# Substitutions in a minibinder against a DUF3219 family protein

The target is a DUF3219 family protein from Bacillaceae, possibly just one domain of it. Its binding site centres on a β-strand and the loop that follows, flanked by another strand and a helix.

Target sequence: MGKTVALNELTIDADEVELSKAEVGGQSRYQLKLAFKVTHKDYHDVTVELYKNDFLVKVEGAEFHAEIQHYATSVTNLYEEGAVGDFSLTLIEKSN

Starting binder, 70 residues: GPNPGEPMWIGITVVEDENGEPEFVLKLTNAPDELKKILEAYFKKNKKSMSAVKLIPKLMEIALEWLKQQ

The two are predicted to dock like this:
Amino acid sequence: MGKTVALNELTIDADEVELSKAEVGGQSRYQLKLAFKVTHKDYHDVTVELYKNDFLVKVEGAEFHAEIQHYATSVTNLYEEGAVGDFSLTLIEKSN
Amino acid sequence: GPNPGEPMWIGITVVEDENGEPEFVLKLTNAPDELKKILEAYFKKNKKSMSAVKLIPKLMEIALEWLKQQ
């Protein structure tokens, strides 16, 4: 079983979760790597939320604001009923 | 594609350009060369007017249509 990650109001049951610190602009910032599946039913809601590219992230007891550093998906027709796509997402904590 | 049984992936990485502004880099995994050229051309034409999140669904639509014709 994976771990639960919140991105704003969206809750993701991720297959893989890696929370770490990365050096960005000389400052240590959270970096979150996720692998998760998206079904036909969830595709619209996930896409709408990712479009915002501004996330309050809650994971492993950490809470931080982030934006997309990397976004990838397997080529799957998610408009067909029963389809499942694989998503890979890397988020980086925003500077403020 | 060149590696049957392995999935094709379409991805975008955000990097900084020389002015510190975000720049999108297209990443394609296991895409046939003809399709890769098509996707790269669309990406180059549209990357400055569309966000990464809008680009990936459109690139996927193009890839799926191309695959239907194979």

All structures and binding changes here are computed predictions, not measurements.

The binder's first strand pairs with the target strand: the backbones of binder Met8, Ile10, Ile12 and Val14 hydrogen-bond to those of target Val75, Thr73, Tyr71 and Gln69, respectively. The binder's second helix lies alongside, reaching from target Leu50 and Tyr51 to the loop at Val75–Asn77. Each step modifies the reference, meaning the best design so far, and is compared with it.

## Step 1: Met60Gln and Gln69Glu

What do Met60Gln and Gln69Glu do in the binder's second helix? Predicted affinity increases, and this design becomes the reference. Like the methionine, Gln60 rests against target Val75, but its amide adds hydrogen bonds to target Thr73 and the Ser74 backbone. Binder residue 69 makes no lasting contact in either form. The new bonds may help, though neither substitution is tested alone.

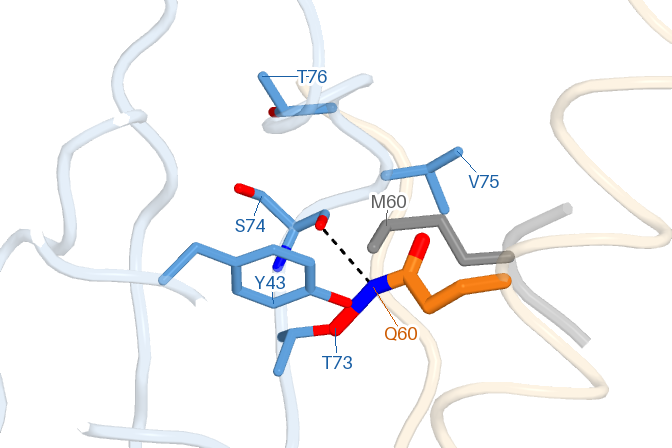
Met60Gln near target Thr73, Ser74 and Val75, with the old side chain gray, the new one orange and target residues blue. Only one of the repeated predictions is pictured each time, with dashes for its possible hydrogen bonds; the discussion ignores those that don't recur across predictions.

## Step 2: Met8Tyr and Thr13Gln

How does the binder fare with Met8Tyr in the loop before its first strand and Thr13Gln within that strand? Predicted affinity decreases sharply. Tyr8 keeps the contacts with target Val75, while Gln13 only leans on target His70, to which threonine hydrogen-bonds. Binder Trp9 also loses target Ser88. This step alone cannot apportion the blame.

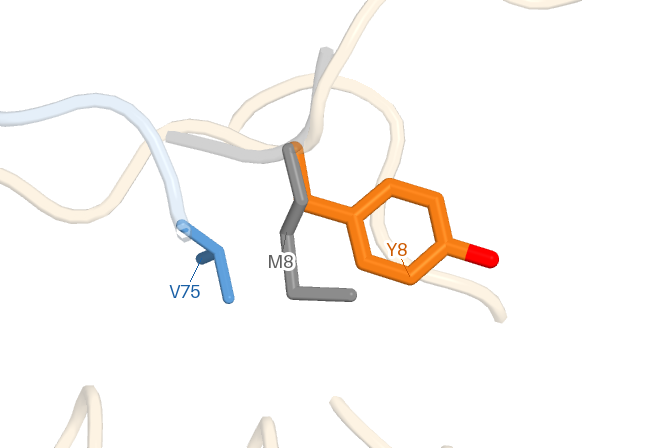
Met8Tyr beside target Val75.

## Step 3: Ile56Tyr

What follows from Ile56Tyr in the second helix? The result is a large decrease in predicted affinity. The ring keeps isoleucine's contact with target Tyr71 and adds Tyr51. Other contacts form too, but binder Val53 loses target Leu50 and binder Ala63 loses target Val75, suggesting that the bulk displaces the helix.

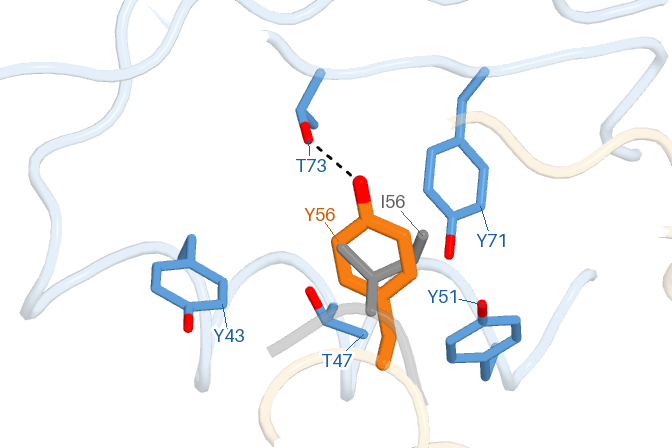
Ile56Tyr near target Tyr51, Tyr71 and Thr73, with the old binder overlaid on the new pose.

## Step 4: Met8His

Does Met8His in the binder's loop make a difference? Predicted affinity decreases steeply. Histidine retains both the backbone bond and the packing with target Val75, and binder Ile56 gains target Thr73, so the contacts leave the loss unexplained.

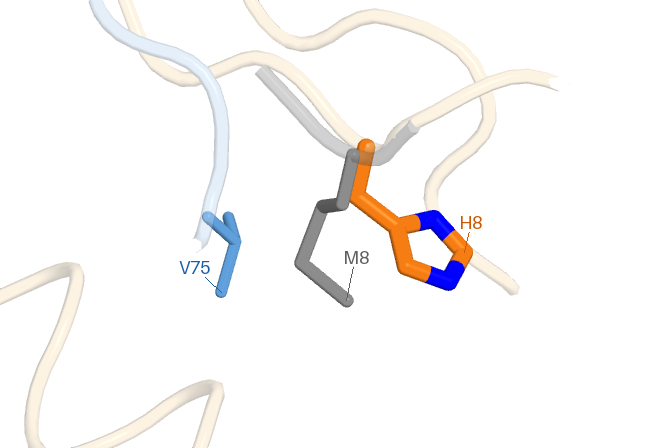
Met8His next to target Val75.

## Step 5: Ala63Tyr

What happens when Ala63Tyr enlarges a side chain on the second helix? Predicted affinity decreases greatly. Either residue touches target Val75, but with tyrosine present, neighbouring Leu64 loses target Val75 and Thr76. The ring probably crowds this end of the helix, outweighing a new hydrogen bond from binder Gln60 to target Tyr43.

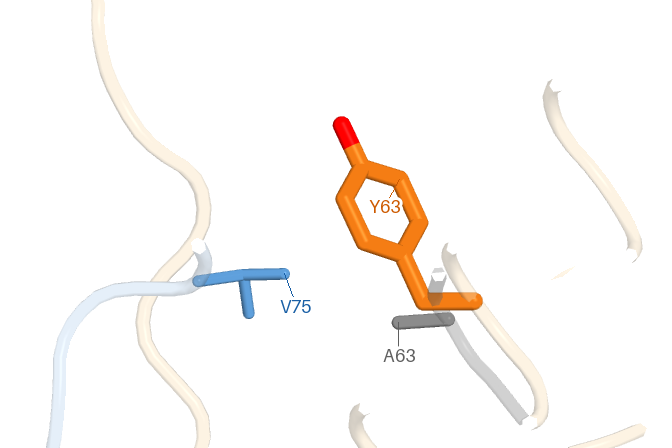
Ala63Tyr with target Val75.

## Step 6: Met8Tyr

What does Met8Tyr do by itself? Predicted affinity is about the same, and the reference stays. Tyrosine meets target Val75 as methionine does, and binder Trp9 again loses target Ser88. This points to Thr13Gln as the cause of the decrease in step 2, plausibly through the lost hydrogen bond to target His70.

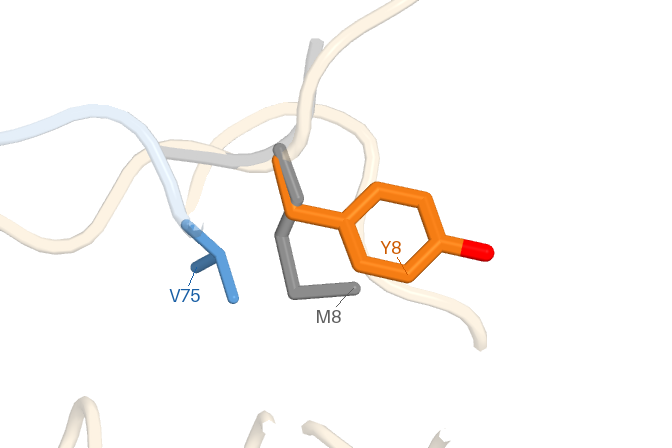
Met8Tyr alongside target Val75.

## Step 7: Ile10Val and Gln60Met

What if Ile10Val shortens a strand residue while Gln60Met restores the helix's methionine? Predicted affinity hardly changes, and neither is kept. Val10 preserves the backbone bond to target Thr73 and the contact with Val75. Met60 trades glutamine's hydrogen bonds for packing against target Tyr43. Those bonds may be dispensable, or the substitutions may offset each other.

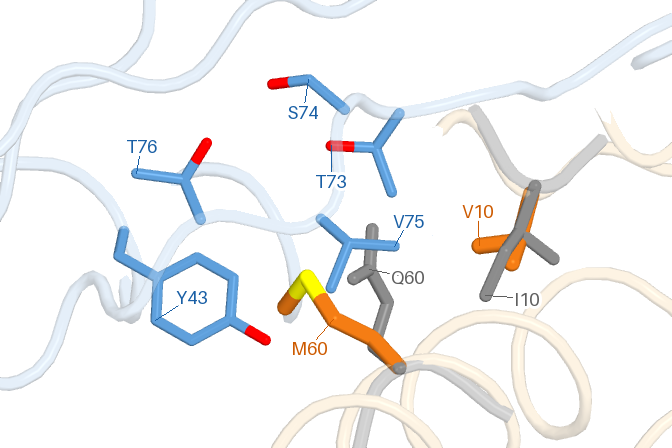
Gln60Met and Ile10Val near target Tyr43, Thr73, Ser74 and Val75.

## Step 8: Ile12Ser

How does the first strand respond to Ile12Ser? A large decrease in predicted affinity follows. The backbone's hydrogen bonds to target His70 and Tyr71 persist, so lost contacts are not the explanation. Hydrophobic, β-branched isoleucine favours strand structure more than serine does and may steady the pairing.

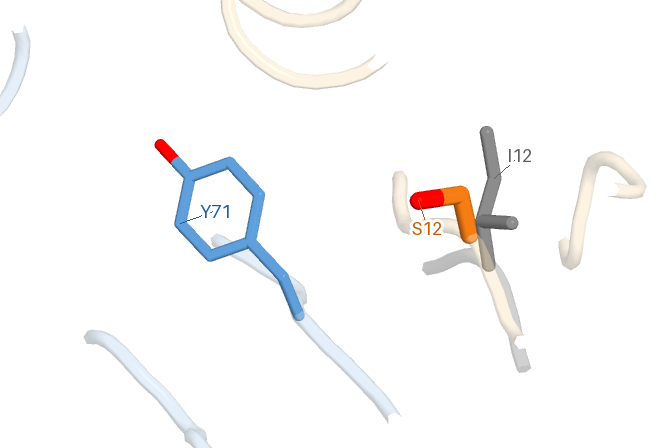
Ile12Ser beside target Tyr71.

## Step 9: Val53Met

What comes of Val53Met in the second helix? Predicted affinity decreases. Methionine keeps valine's contacts with target Leu50, Tyr51 and Tyr71 and also reaches Ile68. Compact valine may simply fit this hydrophobic patch better than a long, flexible chain does.

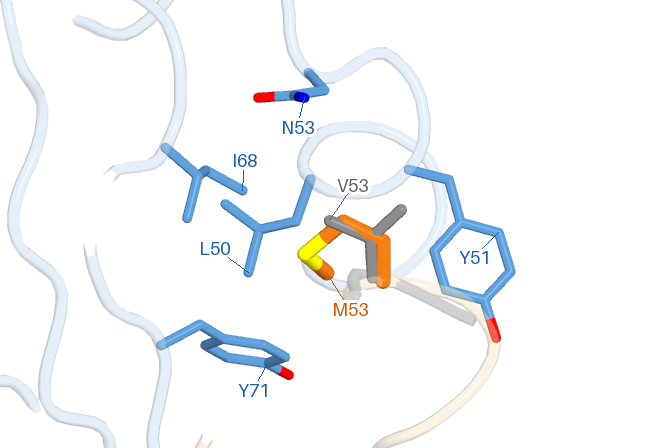
Val53Met among target Leu50, Tyr51, Ile68 and Tyr71.

## Step 10: Lys54Leu and Leu64Tyr

Do Lys54Leu and Leu64Tyr, both in the second helix, shift the balance? Predicted affinity stays roughly level, so the reference stands. Leu54 settles against target Tyr51, which lysine only grazes. Tyr64 keeps target Asn77 but gives up Val75 and Thr76. Gains and losses may cancel, or both may be minor.

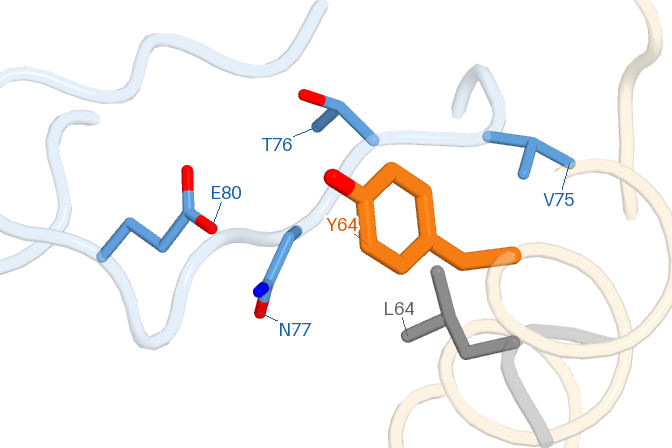
Leu64Tyr near target Val75, Thr76 and Asn77.

## Step 11: Trp9Lys and Ile12Ser

What is the effect of pairing Trp9Lys with Ile12Ser in the first strand? Predicted affinity decreases sharply. Tryptophan's broad ring covers target Ala72, Thr73, Ser74, Asp86 and Ser88, whereas lysine reaches only Thr73. Ser12 keeps its backbone bonds, but binder Thr13 loses its bond to target His70. Since Ile12Ser is already costly alone, lysine's share is uncertain.

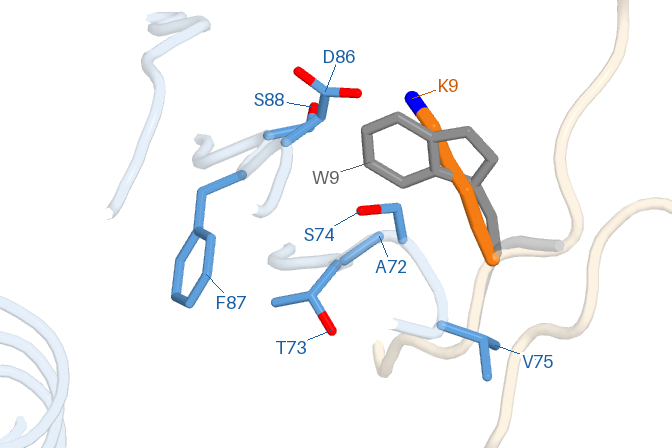
Trp9Lys with target Ala72, Thr73, Ser74, Asp86 and Ser88.

## Step 12: Ile10Glu

What happens when Ile10Glu brings a charge to the first strand? Predicted affinity decreases greatly. Isoleucine bonds to the backbone of target Thr73 and lies against Val75. The variant cannot be placed reliably, so its contacts are unknown, but a carboxylate would probably be ill suited beside that nonpolar valine.

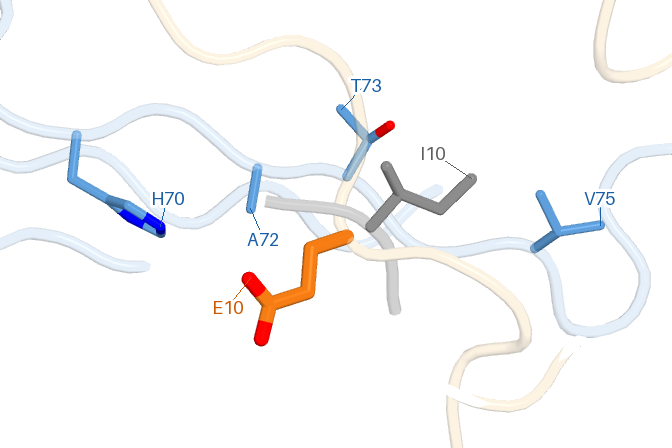
Ile10Glu with target His70, Ala72, Thr73 and Val75.

## Step 13: Gln60Asn

Does shortening the helix's amide side chain with Gln60Asn matter? Predicted affinity increases, making this the new reference. Asparagine keeps the hydrogen bond to the backbone of target Ser74 and the contact with Val75, although the Thr73 bond is absent here. The contacts alone do not explain the gain; a shorter chain may cost less to hold in place.

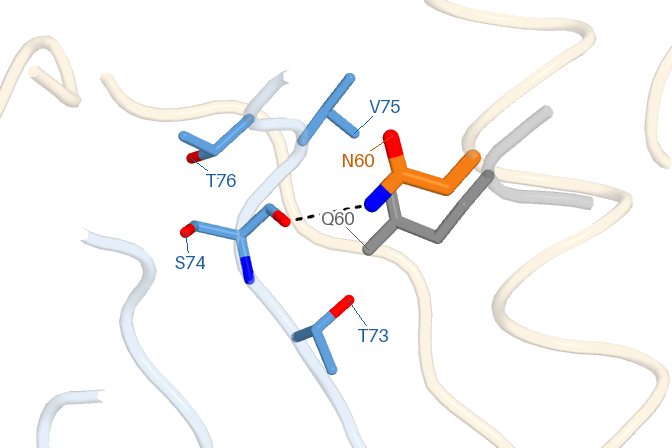
Gln60Asn near target Thr73, Ser74 and Val75.

## Step 14: Ile56Tyr

How does Ile56Tyr behave with binder Asn60 in place? Again there is a large decrease in predicted affinity. Tyrosine keeps the contacts with target Tyr71 and Thr73 and adds a hydrogen bond to the latter, but Asn60 loses target Ser74 and Val75. As in step 3, the ring seems to gain contacts at its neighbours' expense.

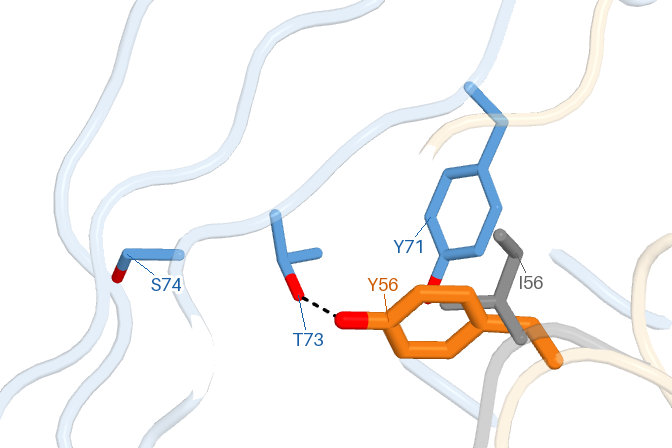
Ile56Tyr beside target Tyr71, Thr73 and Ser74.

## Step 15: Leu64Phe

What does Leu64Phe do where the helix meets the target's loop? Predicted affinity decreases. Leucine touches target Val75, Thr76 and Asn77, and phenylalanine only Asn77. That may contribute, but tyrosine sheds the same contacts in step 10 with no net cost.

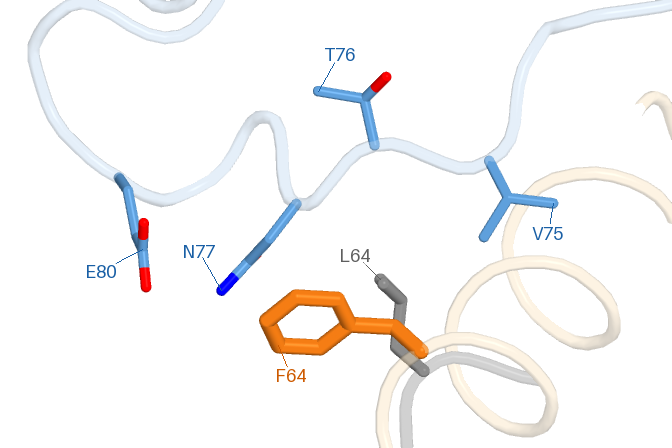
Leu64Phe near target Val75, Thr76 and Asn77.

## Step 16: Trp9His and Ala63Asp

How do Trp9His in the strand and Ala63Asp in the helix work together? Predicted affinity decreases steeply. No dependable binding arrangement emerges, so the new contacts are unknown. Histidine offers less surface than tryptophan for spanning the target's strands, and aspartate puts a charge where alanine meets target Val75. Either or both could be responsible.

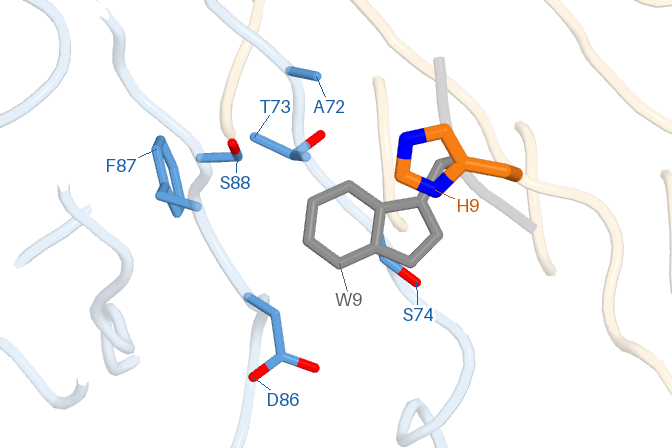
Trp9His with target Ala72, Thr73, Ser74, Asp86, Phe87 and Ser88.

## Step 17: Ile12Ser

What does Ile12Ser do in the binder carrying Asn60? Predicted affinity once more decreases sharply. The backbone bonds to target His70 and Tyr71 remain, and Asn60 even gains one to the backbone of target Thr76. A less stable binder strand remains a plausible cause.

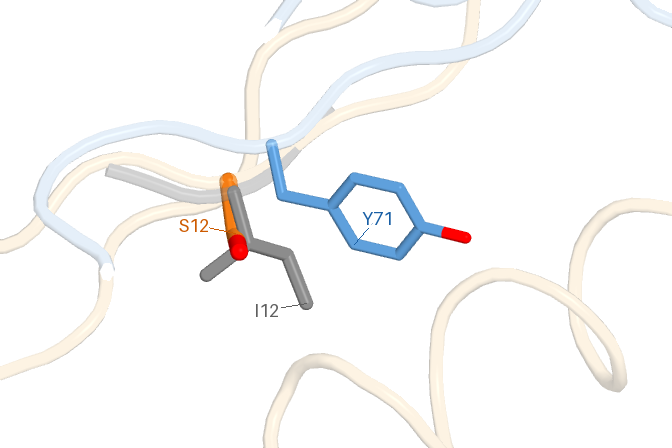
Ile12Ser next to target Tyr71.

## Step 18: Ala52Ile

What results from Ala52Ile in the second helix? Predicted affinity increases, and the substitution joins the reference. Alanine scarcely reaches target Tyr71, whereas isoleucine nestles against both Tyr71 and Ile68. The larger nonpolar side chain appears to fill spare room over this hydrophobic patch.

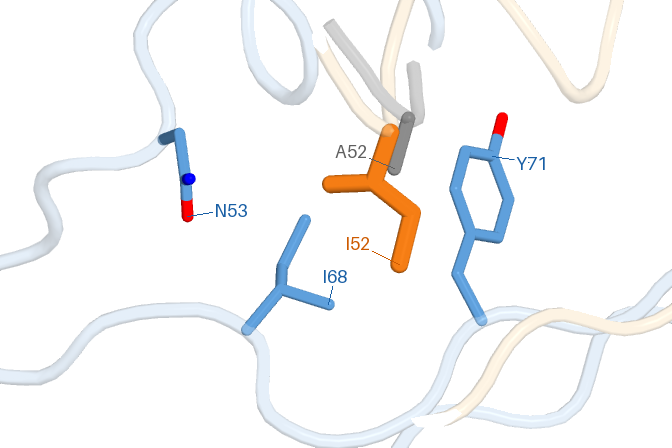
Ala52Ile near target Asn53, Ile68 and Tyr71.

## Step 19: Leu64Tyr

How does Leu64Tyr fare alone? Predicted affinity is essentially unchanged, and leucine stays. Tyrosine gives up target Val75 and Thr76 but keeps Asn77 and hydrogen-bonds to it. Its hydroxyl may compensate in a way phenylalanine cannot, although that bond does not appear in step 10.

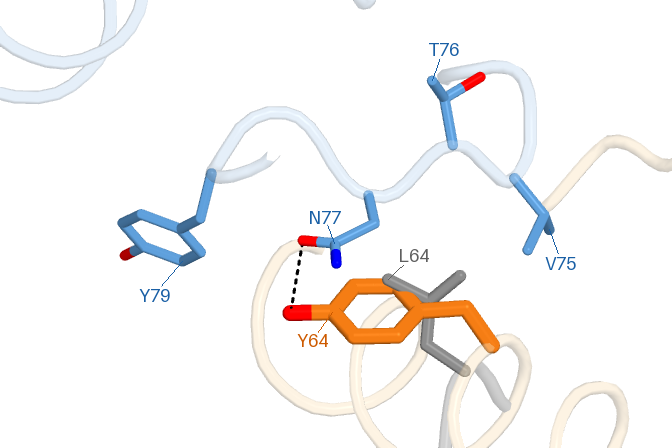
Leu64Tyr beside target Val75, Thr76, Asn77 and Tyr79.

## The resulting design

The best design is that of step 18, carrying Ala52Ile, Met60Asn (by way of glutamine) and Gln69Glu. Its predicted affinity is far above the starting binder's, and its interface is modelled with confidence. In this model, binder Asn60 hydrogen-bonds to target Thr73 rather than Ser74, so its exact partner is uncertain.

Final sequence: GPNPGEPMWIGITVVEDENGEPEFVLKLTNAPDELKKILEAYFKKNKKSMSIVKLIPKLNEIALEWLKEQ

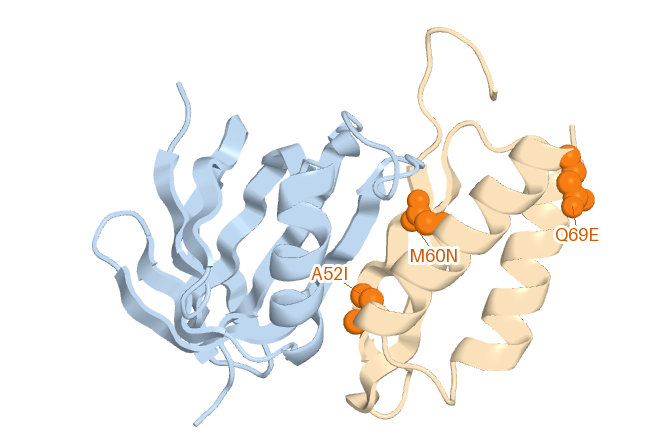
The whole final complex, with the target pale blue, the binder pale orange and side chains that differ from the start as orange spheres.

## What this target wants from a binder

The predictions favour a strand paired with the target's backbone from Gln69 to Val75. On the binder, that means a broad aromatic Trp9, nonpolar β-branched residues at 10 and 12, and Thr13 to hydrogen-bond with target His70. Binder position 8 accepts methionine or tyrosine, but not histidine.

Along the binder's helix, they favour branched aliphatic Ile52, Val53 and Ile56 over the patch formed by target Leu50, Tyr51, Ile68 and Tyr71. Around target Val75, the preferred binder residues are a short amide at 60, a small alanine at 63, and leucine or tyrosine rather than phenylalanine at 64.

The binder substitutions to avoid are tyrosine at 56 or 63, methionine at 53, glutamate at 10, serine at 12 and probably glutamine at 13. Added bulk raises predicted affinity where there appears to be room, as at 52, but extra contacts alone do not promise a gain.